# BadM/Rrf2 family transcriptional regulator: binder design notes

Target: MKISTKGRYGLTIMIALAKKQGEGPIPLKNIAKDHDLSEHYLEQLIAPLRNAGLVKSIRGAYGGYILARDAENITAGDIIRVLEGPISPVEVLEDEEPAKRELWIKIRDAVKEVLDTTTLQYLADYEGDNAQDAYMFYI

Starting design: QLYLSEAEYLKIDQEEFDAEVAKLKKKRDNGEISEEEYEELVKAAANKSFEIADEIFEAFAAQQ

Modelled complex:
Amino acid sequence: MKISTKGRYGLTIMIALAKKQGEGPIPLKNIAKDHDLSEHYLEQLIAPLRNAGLVKSIRGAYGGYILARDAENITAGDIIRVLEGPISPVEVLEDEEPAKRELWIKIRDAVKEVLDTTTLQYLADYEGDNAQDAYMFYI
Amino acid sequence: QLYLSEAEYLKIDQEEFDAEVAKLKKKRDNGEISEEEYEELVKAAANKSFEIADEIFEAFAAQQ
Repeated sequence: MKISTKGRYGLTIMIALAKKQGEGPIPLKNIAKDHDLSEHYLEQLIAPLRNAGLVKSIRGAYGGYILARDAENITAGDIIRVLEGPISPVEVLEDEEPAKRELWIKIRDAVKEVLDTTTLQYLADYEGDNAQDAYMFYI
Repeated sequence: QLYLSEAEYLKIDQEEFDAEVAKLKKKRDNGEISEEEYEELVKAAANKSFEIADEIFEAFAAQQ
């Protein structure tokens, strides 16, 4: 399995929505502008996420997109499966040696565990180097 | 050889996709294709654009 551009951008969109959860619908043009993406491009990424029930669209002058449920109840695995299909980092061949097949299954299961235990809320709350610098500055 | 930045190549890819969508909208609006055909053609164009973006990311990753 290789995380494609769809997976990368889809996660970016979902994180952006999670960071603004509770602030009302986020217009598509704001997401596009913040991430230097075309609106039509984003529409093609959002459509499968909406169809899978991860995102809702709100109509009207103050419309936009919101998460369909709390970011704590959405995992990176939920998002990746919608955009990339089944989590399968290594293609398992039918006639593969049993020891190698078992290794590939262990790798798949490890990847699934990371994705399925990483919540969208965790990703949205991740602070990185700037947060550490700010913390050190105030202490 | 890479003459532009990664961001510049990605922007060109998206601009070409937007131009293709504009052409398809004209065909739909003048009745050459149905709404359903329009949606399928835009989806196909988007998938091609995402594949080109994948190649761009890989080309720049290979420089490391």

Both the interfaces and the changes in binding described here were computed by a model that scores predicted complexes; none of it was measured at the bench.

## Helix 1 beside Tyr41 and the loop

The first candidate carried D13L, on helix 1 of the binder, and the calculation favored it over the starting design. Asp13 sat at the margin of the interface, making only slight contact with the target's Tyr41, and Leu13 did much the same. The contacts therefore don't account for the gain. One possible reason is that an uncharged side chain is more at ease than an acid beside an aromatic ring. The candidate became the new template.

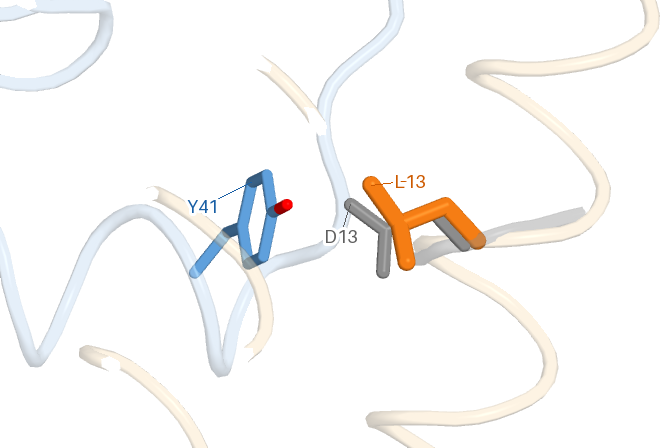
D13L beside the target's Tyr41, with the old side chain in gray, the new one in orange and the target residue in blue. Throughout, dashed lines are the polar contacts of just the one model drawn; only those that persist from model to model count as bonds in the text.

Next came Q14S, one position along the same helix, and it was strongly disfavored by the calculation. In the template, Gln14 packed against the target's Leu37 and Tyr41 while its side chain hydrogen-bonded to the backbone of Ser38. With Ser14 the model no longer settled on a reliable placement, so no replacement contacts can be read. Serine is polar but much shorter, and it probably can't cover the same ground. The template kept Gln14.

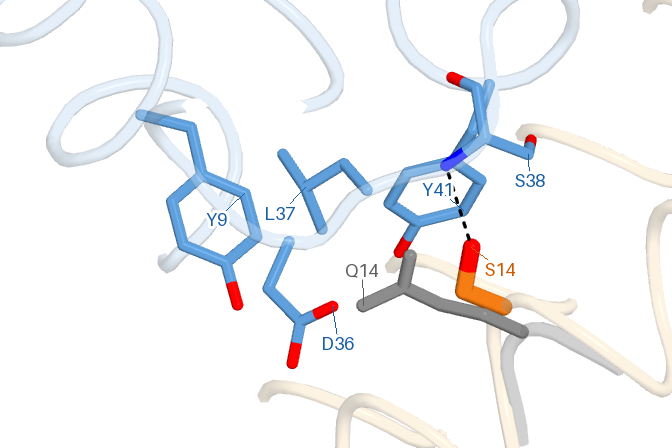
Q14S near the target's Tyr9, Asp36, Leu37, Ser38 and Tyr41.

L13W returned to the position changed first, and the calculation strongly disfavored it. Leu13 had only a marginal contact with the target's Tyr41. The tryptophan version gave no dependable pose, which leaves its own contacts unknown. Its much greater bulk may be hard to fit at this edge, although the pose can't confirm that. Leu13 stayed in the template.

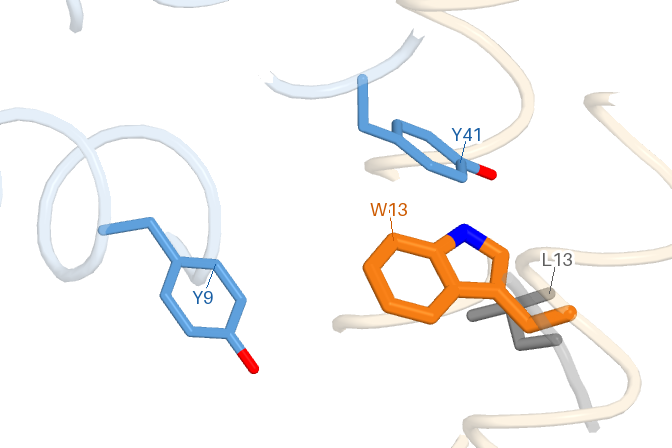
L13W with the target's Tyr9 and Tyr41.

## Helix 2 from Lys2 to Tyr41

E58L, toward the end of helix 2, was disfavored by the calculation, though less heavily than the two changes before it. Glu58 had formed a salt bridge with the target's Lys2. Leu58 only grazed that lysine. The likely reason is charge: leucine has none to offer a positively charged partner. The template was unchanged.

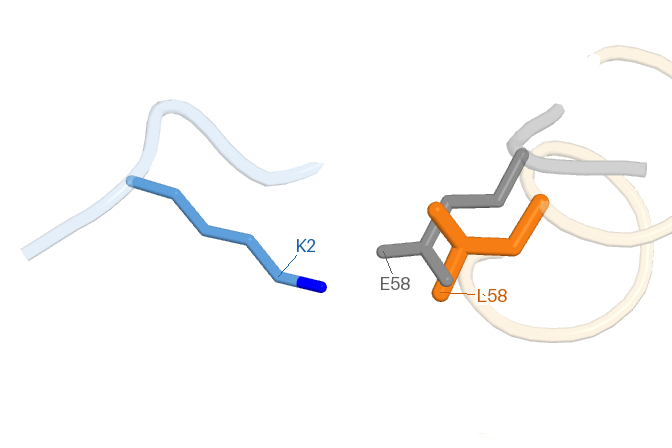
E58L at the target's Lys2.

V21L/S49F/F50D changed one residue on helix 1 and two on helix 2, and together they were strongly disfavored by the calculation. In the template, Val21 packed on the target's His40, Ser49 hydrogen-bonded to and packed against Tyr41, and Phe50 packed on Lys6, Tyr41 and Leu45. None of these contacts could be followed into the candidate, because its predicted pose was unreliable. An acid in place of Phe50's large nonpolar ring is a plausible source of trouble, but the three changes were not separated. None was carried forward.

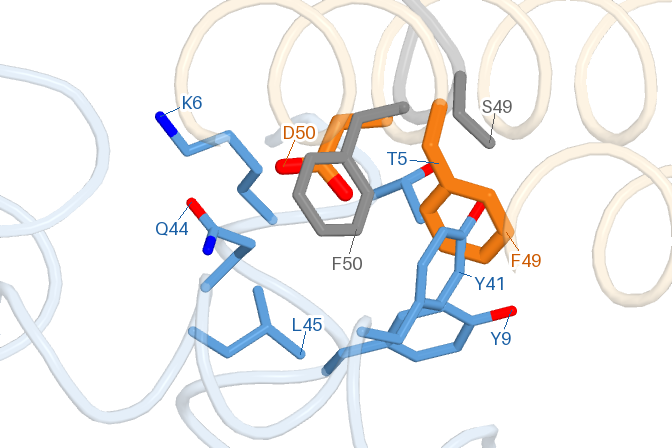
F50D and S49F laid onto the earlier design's pose, with the target's Thr5, Lys6, Tyr9, Tyr41, Gln44 and Leu45.

A53N, also on helix 2, was tried alone, and the calculation disfavored it strongly. Ala53 is a small side chain that packed on the target's Thr5. Once it was asparagine, the model could not place the binder with confidence. The new side chain is both larger and more polar, and either property could be to blame. Ala53 remained in the template.

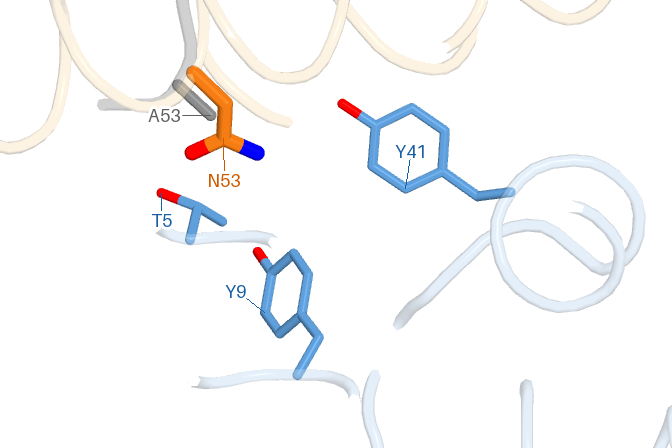
A53N facing the target's Thr5, Tyr9 and Tyr41.

## The loop contact and the Gln44 side

Q14L brought a nonpolar side chain to position 14, and it too was strongly disfavored by the calculation. Gln14 had combined packing on the target's Leu37 and Tyr41 with a side-chain hydrogen bond to the backbone of Ser38. The leucine candidate had no trustworthy pose. Leucine is closer to glutamine in bulk than serine is, but it cannot make a side-chain hydrogen bond, which may be what was missed. Gln14 was retained.

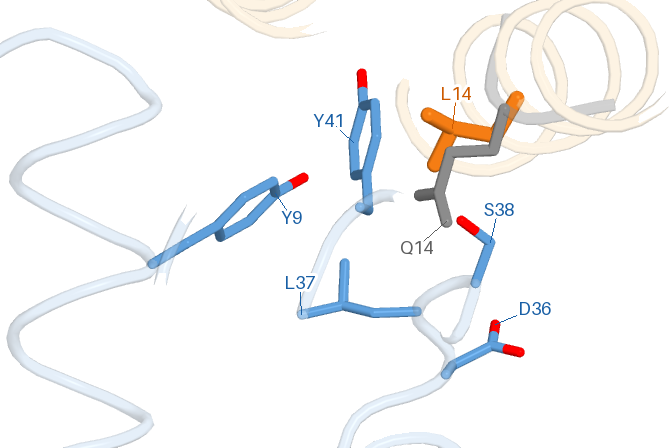
Q14L laid onto the earlier design's pose, with the target's Tyr9, Asp36, Leu37, Ser38 and Tyr41.

V42L/N47A, a pair on helix 2, was disfavored by the calculation. Leu42 kept the packing on the target's Gln44 that Val42 had made, while Ala47 gave up Asn47's already slight contact with Lys6. Elsewhere, the binder's Phe17 picked up packing on Gln44 and its Asp18 on His40, but Phe57 lost its packing on Thr5. These mixed shifts don't single out a cause, and the pair was not taken apart. The template stayed as it was.

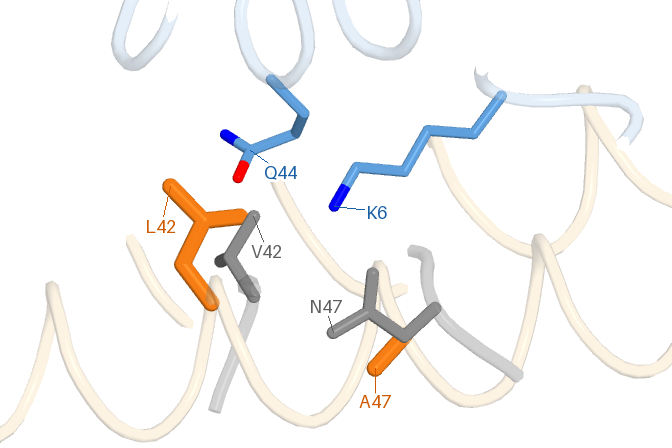
V42L and N47A near the target's Lys6 and Gln44.

A53I put a larger nonpolar residue where asparagine had been tried, and the calculation disfavored it, though not as severely. Ile53 still packed on the target's Thr5. The binder even gained contacts elsewhere: Leu10 packed on Tyr9, and Gln14's side chain hydrogen-bonded to the backbone of Asp36. The listed contacts thus fail to explain the loss; crowding from the added bulk is only a possibility. Ala53 was kept again.

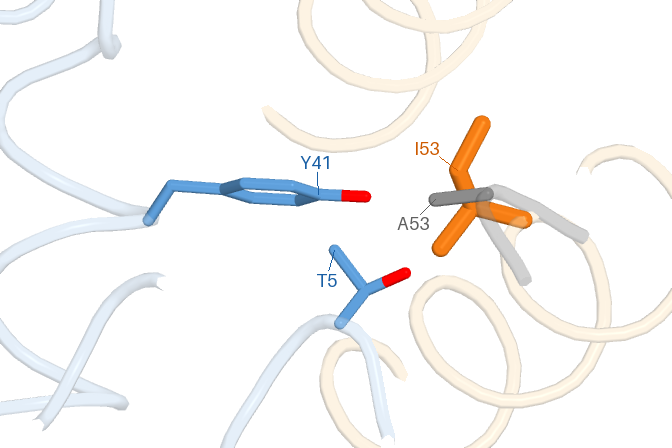
A53I beside the target's Thr5 and Tyr41.

## Helix 2 across Lys6, Thr5 and Arg8

K25S/N47W/F57R combined one change on helix 1 with two on helix 2, and the calculation favored the set. Lys25 had been only marginally near the target's His40, and Ser25 made no lasting contact. Asn47's faint touch on Lys6 gave way to Trp47 packing on both Lys6 and Gln44. Phe57 had packed on Thr5; Arg57 instead hydrogen-bonded to Thr5 and Tyr9 and packed on Arg8, despite the like charges there. The unchanged Phe50 also gained packing on Tyr9. Trp47's larger surface is a likely contributor, but the credit belongs to the set. All three changes entered the template.

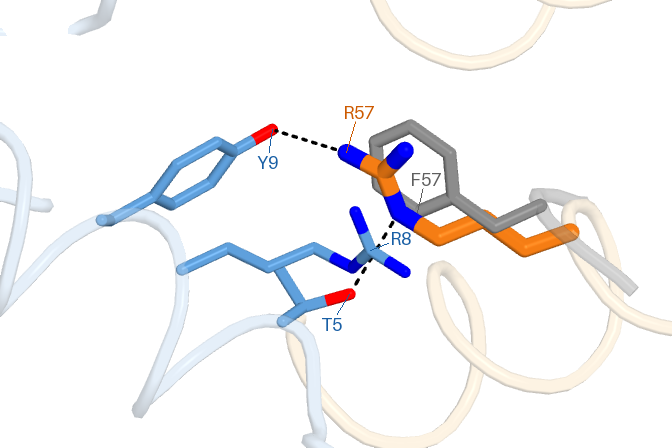
F57R with the target's Thr5, Arg8 and Tyr9.

Q14M/D54E/E58D was disfavored by the calculation. Met14 preserved the packing on the target's Leu37, Ser38 and Tyr41 but lost the side-chain hydrogen bond to the backbone of Ser38. Glu54 kept Asp54's packing on Ser4 and its hydrogen bonds to Thr5, and added a salt bridge with Lys2. Asp58 maintained the salt bridge that Glu58 had made with that same lysine. The missing hydrogen bond at position 14 is the clearest loss and a reasonable suspect, though the changes were not tested apart. The template did not move.

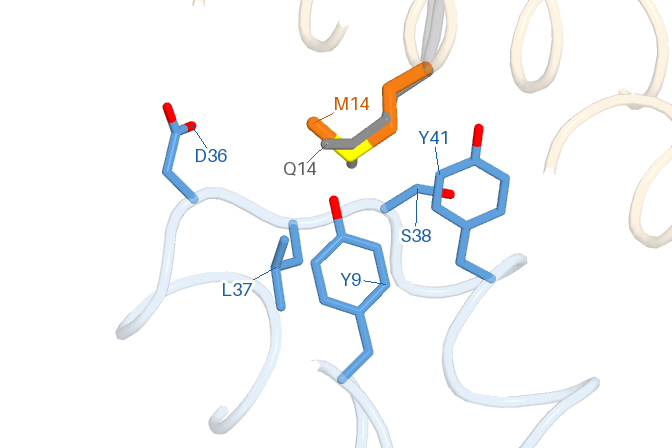
Q14M near the target's Tyr9, Asp36, Leu37, Ser38 and Tyr41.

F50L/E58D, both on helix 2, was favored by the calculation. Phe50 had packed on the target's Lys6, Tyr9, Tyr41 and Leu45; Leu50 held the first three, let go of Leu45 and added Thr5. Asp58 again kept the salt bridge with Lys2. On helix 1, Gln14's side chain gained a hydrogen bond to the backbone of Asp36, and Phe17 gained packing on Ser38. Leucine keeps position 50 nonpolar in a smaller form, which may suit this patch, but the two changes share the result. Both passed into the new template.

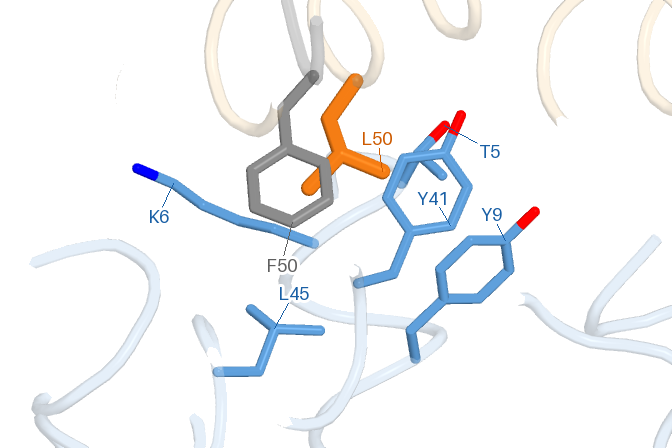
F50L among the target's Thr5, Lys6, Tyr9, Tyr41 and Leu45.

W47D tested position 47 on its own, and the calculation disfavored it. Trp47 had packed on the target's Lys6, Gln44 and Leu45, whereas Asp47 made no steady contact, even with a lysine nearby. Helix 1 lost ground as well: Gln14 gave up its hydrogen bond to the backbone of Asp36 and its packing on Ser38, and Phe17 no longer packed on Ser38. The small acid probably can't replace the broad aromatic surface. Trp47 stayed.

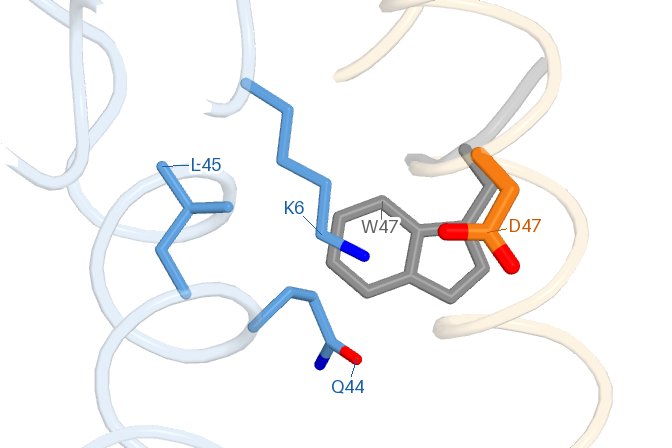
W47D at the target's Lys6, Gln44 and Leu45.

## Val21, Ala53 and the center of the interface

V21I/A53M placed larger nonpolar residues on both helices, and the pair was strongly disfavored by the calculation. Ile21 still packed on the target's His40. Met53 reached more of the target than Ala53 had, packing on Tyr9 and Tyr41 as well as Thr5. Yet Gln14 lost its packing on Leu37 and Ser38 and its side-chain hydrogen bond to the backbone of Ser38. The extra bulk may have cost more at the loop than it gained locally, but which residue was responsible is unknown. Neither change was adopted.

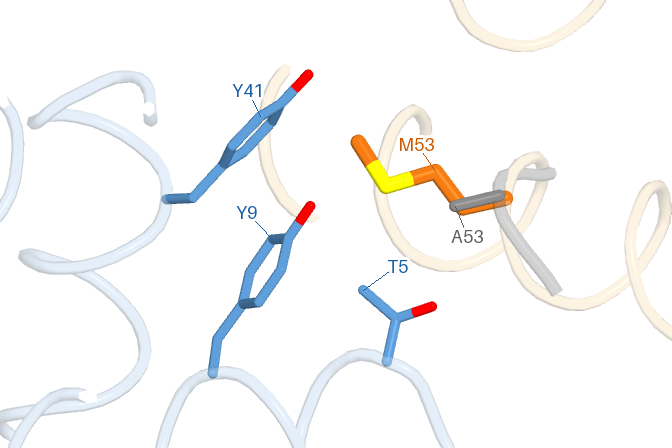
A53M with the target's Thr5, Tyr9 and Tyr41.

V21R/A46E/R57S was likewise strongly disfavored by the calculation. In the template, Val21 packed on the target's His40, Ala46 packed on Gln44, and Arg57 hydrogen-bonded to Thr5 while lying close to the like-charged Arg8. No reliable pose emerged for the candidate, so the fate of those contacts is unclear. Charged side chains replacing two small nonpolar ones could be part of the reason, but the set cannot be divided. The template was left alone.

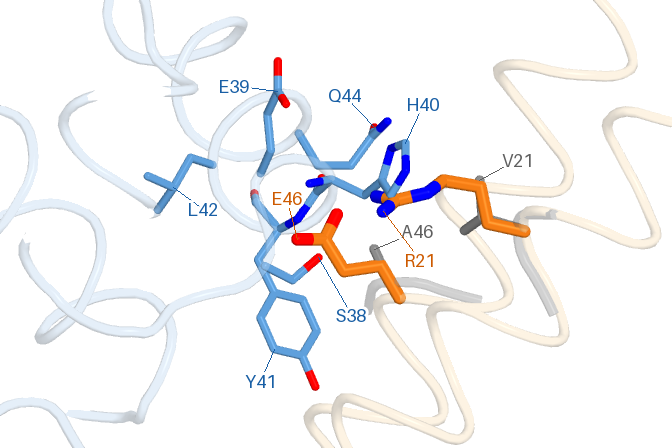
A46E and V21R laid onto the earlier design's pose, with the target's Ser38, Glu39, His40, Tyr41, Leu42 and Gln44.

V21L/S49Y/R57Y changed the center of the interface and the Thr5 side together, and the calculation strongly disfavored the combination. Val21 had packed on the target's His40; Ser49 had both hydrogen-bonded to and packed on Tyr41; Arg57 had hydrogen-bonded to Thr5. The model offered no dependable arrangement for their replacements. Swapping the small Ser49 for a bulky tyrosine may have caused crowding, though nothing here isolates it. All three template residues were kept.

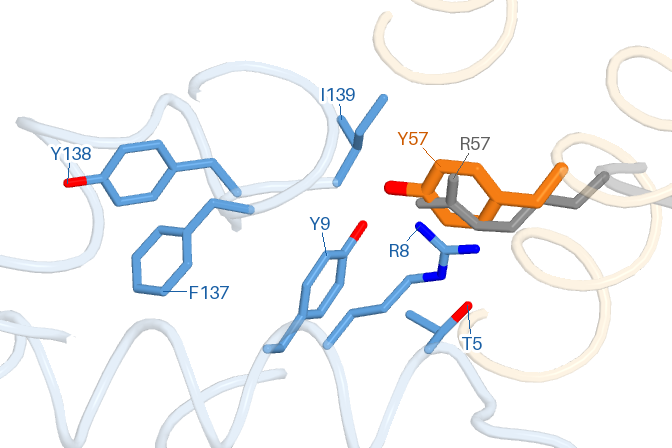
R57Y near the target's Thr5, Arg8, Tyr9, Phe137, Tyr138 and Ile139.

V21Q/A46N/L50V met the same verdict: strongly disfavored by the calculation. It affected Val21's packing partner, His40, Ala46's partner, Gln44, and the target patch of Thr5, Lys6, Tyr9 and Tyr41 that Leu50 covered. With the pose uncertain, no new contacts can be assigned. Polar groups at positions 21 and 46 are one possible problem and valine's smaller size at position 50 another, with no way to choose between them. The template held.

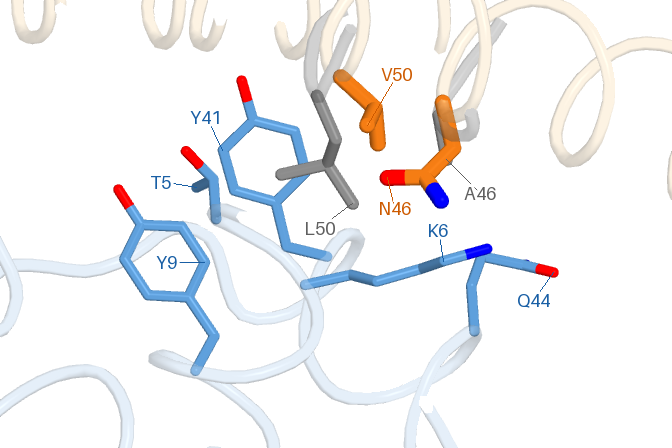
L50V and A46N laid onto the earlier design's pose, with the target's Thr5, Lys6, Tyr9, Tyr41 and Gln44.

W47N/R57F was strongly disfavored by the calculation. Asn47 hydrogen-bonded to the target's Lys6 but lost Trp47's packing on Lys6, Gln44 and Leu45. Phe57 packed on Thr5 and Arg8 in place of Arg57's hydrogen bond to Thr5. The backbone of the binder's Asp54 gained a hydrogen bond to Thr5, while Gln14 lost its bond to the backbone of Asp36 and Phe17 its packing on Ser38. The loss of Trp47's broad surface is a likely part of the cause, since W47D alone was also disfavored; the share due to Phe57 is unknown. Neither change was kept.

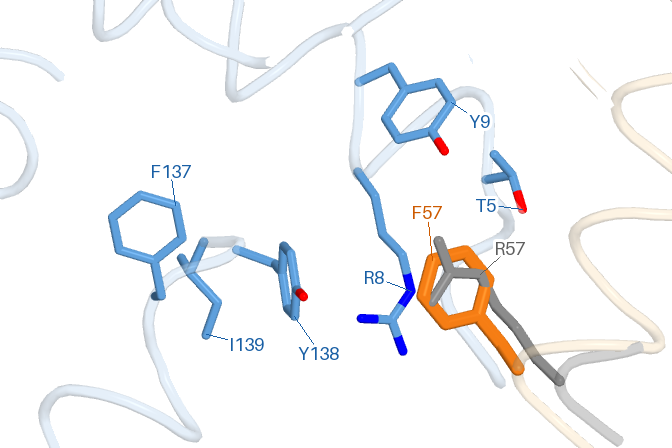
R57F with the target's Thr5, Arg8, Tyr9, Phe137, Tyr138 and Ile139.

## The final design

The best design overall was the template set by F50L/E58D. Relative to the start it carries D13L/K25S/N47W/F50L/F57R/E58D, and the calculation strongly favored it over the starting design, with a confidently predicted interface.

Final design: QLYLSEAEYLKILQEEFDAEVAKLSKKRDNGEISEEEYEELVKAAAWKSLEIADEIRDAFAAQQ

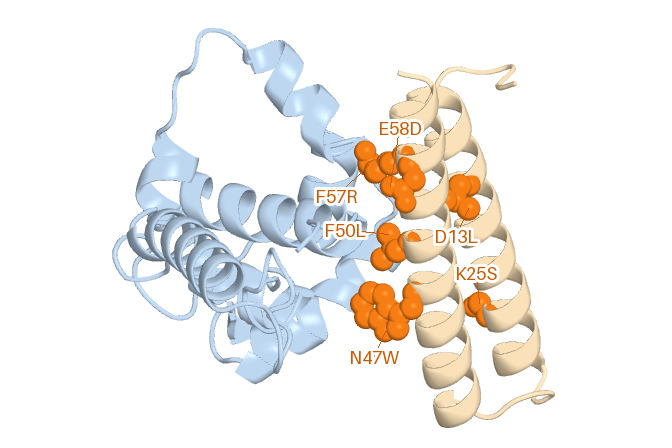
The whole final complex, with the target in pale blue, the binder in pale orange and the side chains that differ from the start shown as orange spheres.

## What this target wants from a binder

The predictions favor two binder helices with distinct jobs. On helix 1, position 14 should be glutamine: it packs near the target's Leu37, Ser38 and Tyr41 and its side chain hydrogen-bonds to the loop backbone. Serine and leucine were each strongly disfavored alone, and methionine fell short within a set. Position 13 favors leucine over aspartate or tryptophan. Val21 suits His40 in the model; every set that replaced it lost, but it was never tested alone. Phe17 and Asp18 also contact the target, at Ser38, His40 and Tyr41 for the first and Ser38 for the second, but neither was varied.

On helix 2, position 47 favors a broad aromatic side chain over Lys6, Gln44 and Leu45. Position 50 calls for a nonpolar residue: phenylalanine served early, and leucine was part of a favored pair. Position 53 should stay small, because asparagine and isoleucine were both disfavored alone and methionine fared badly in a pair. Small residues also look sensible at 46 and 49, though the evidence there comes only from sets.

Near the target's Lys2, position 58 needs an acid. Leucine was disfavored alone, while aspartate kept the salt bridge in both sets that included it. Asp54 adds contacts with Ser4 and Thr5; glutamate preserved them, but in a disfavored set. Arg57 arrived in a favored set, and its replacements appeared only in disfavored ones, so arginine is a cautious preference despite the nearby Arg8.

The things to avoid are extra bulk at position 53, loss of the hydrogen-bonding side chain at 14, loss of the acid at 58 and loss of the aromatic surface at 47. New local contacts are not enough by themselves: A53I and A53M kept or extended the packing at their own position, yet the candidates carrying them were still disfavored.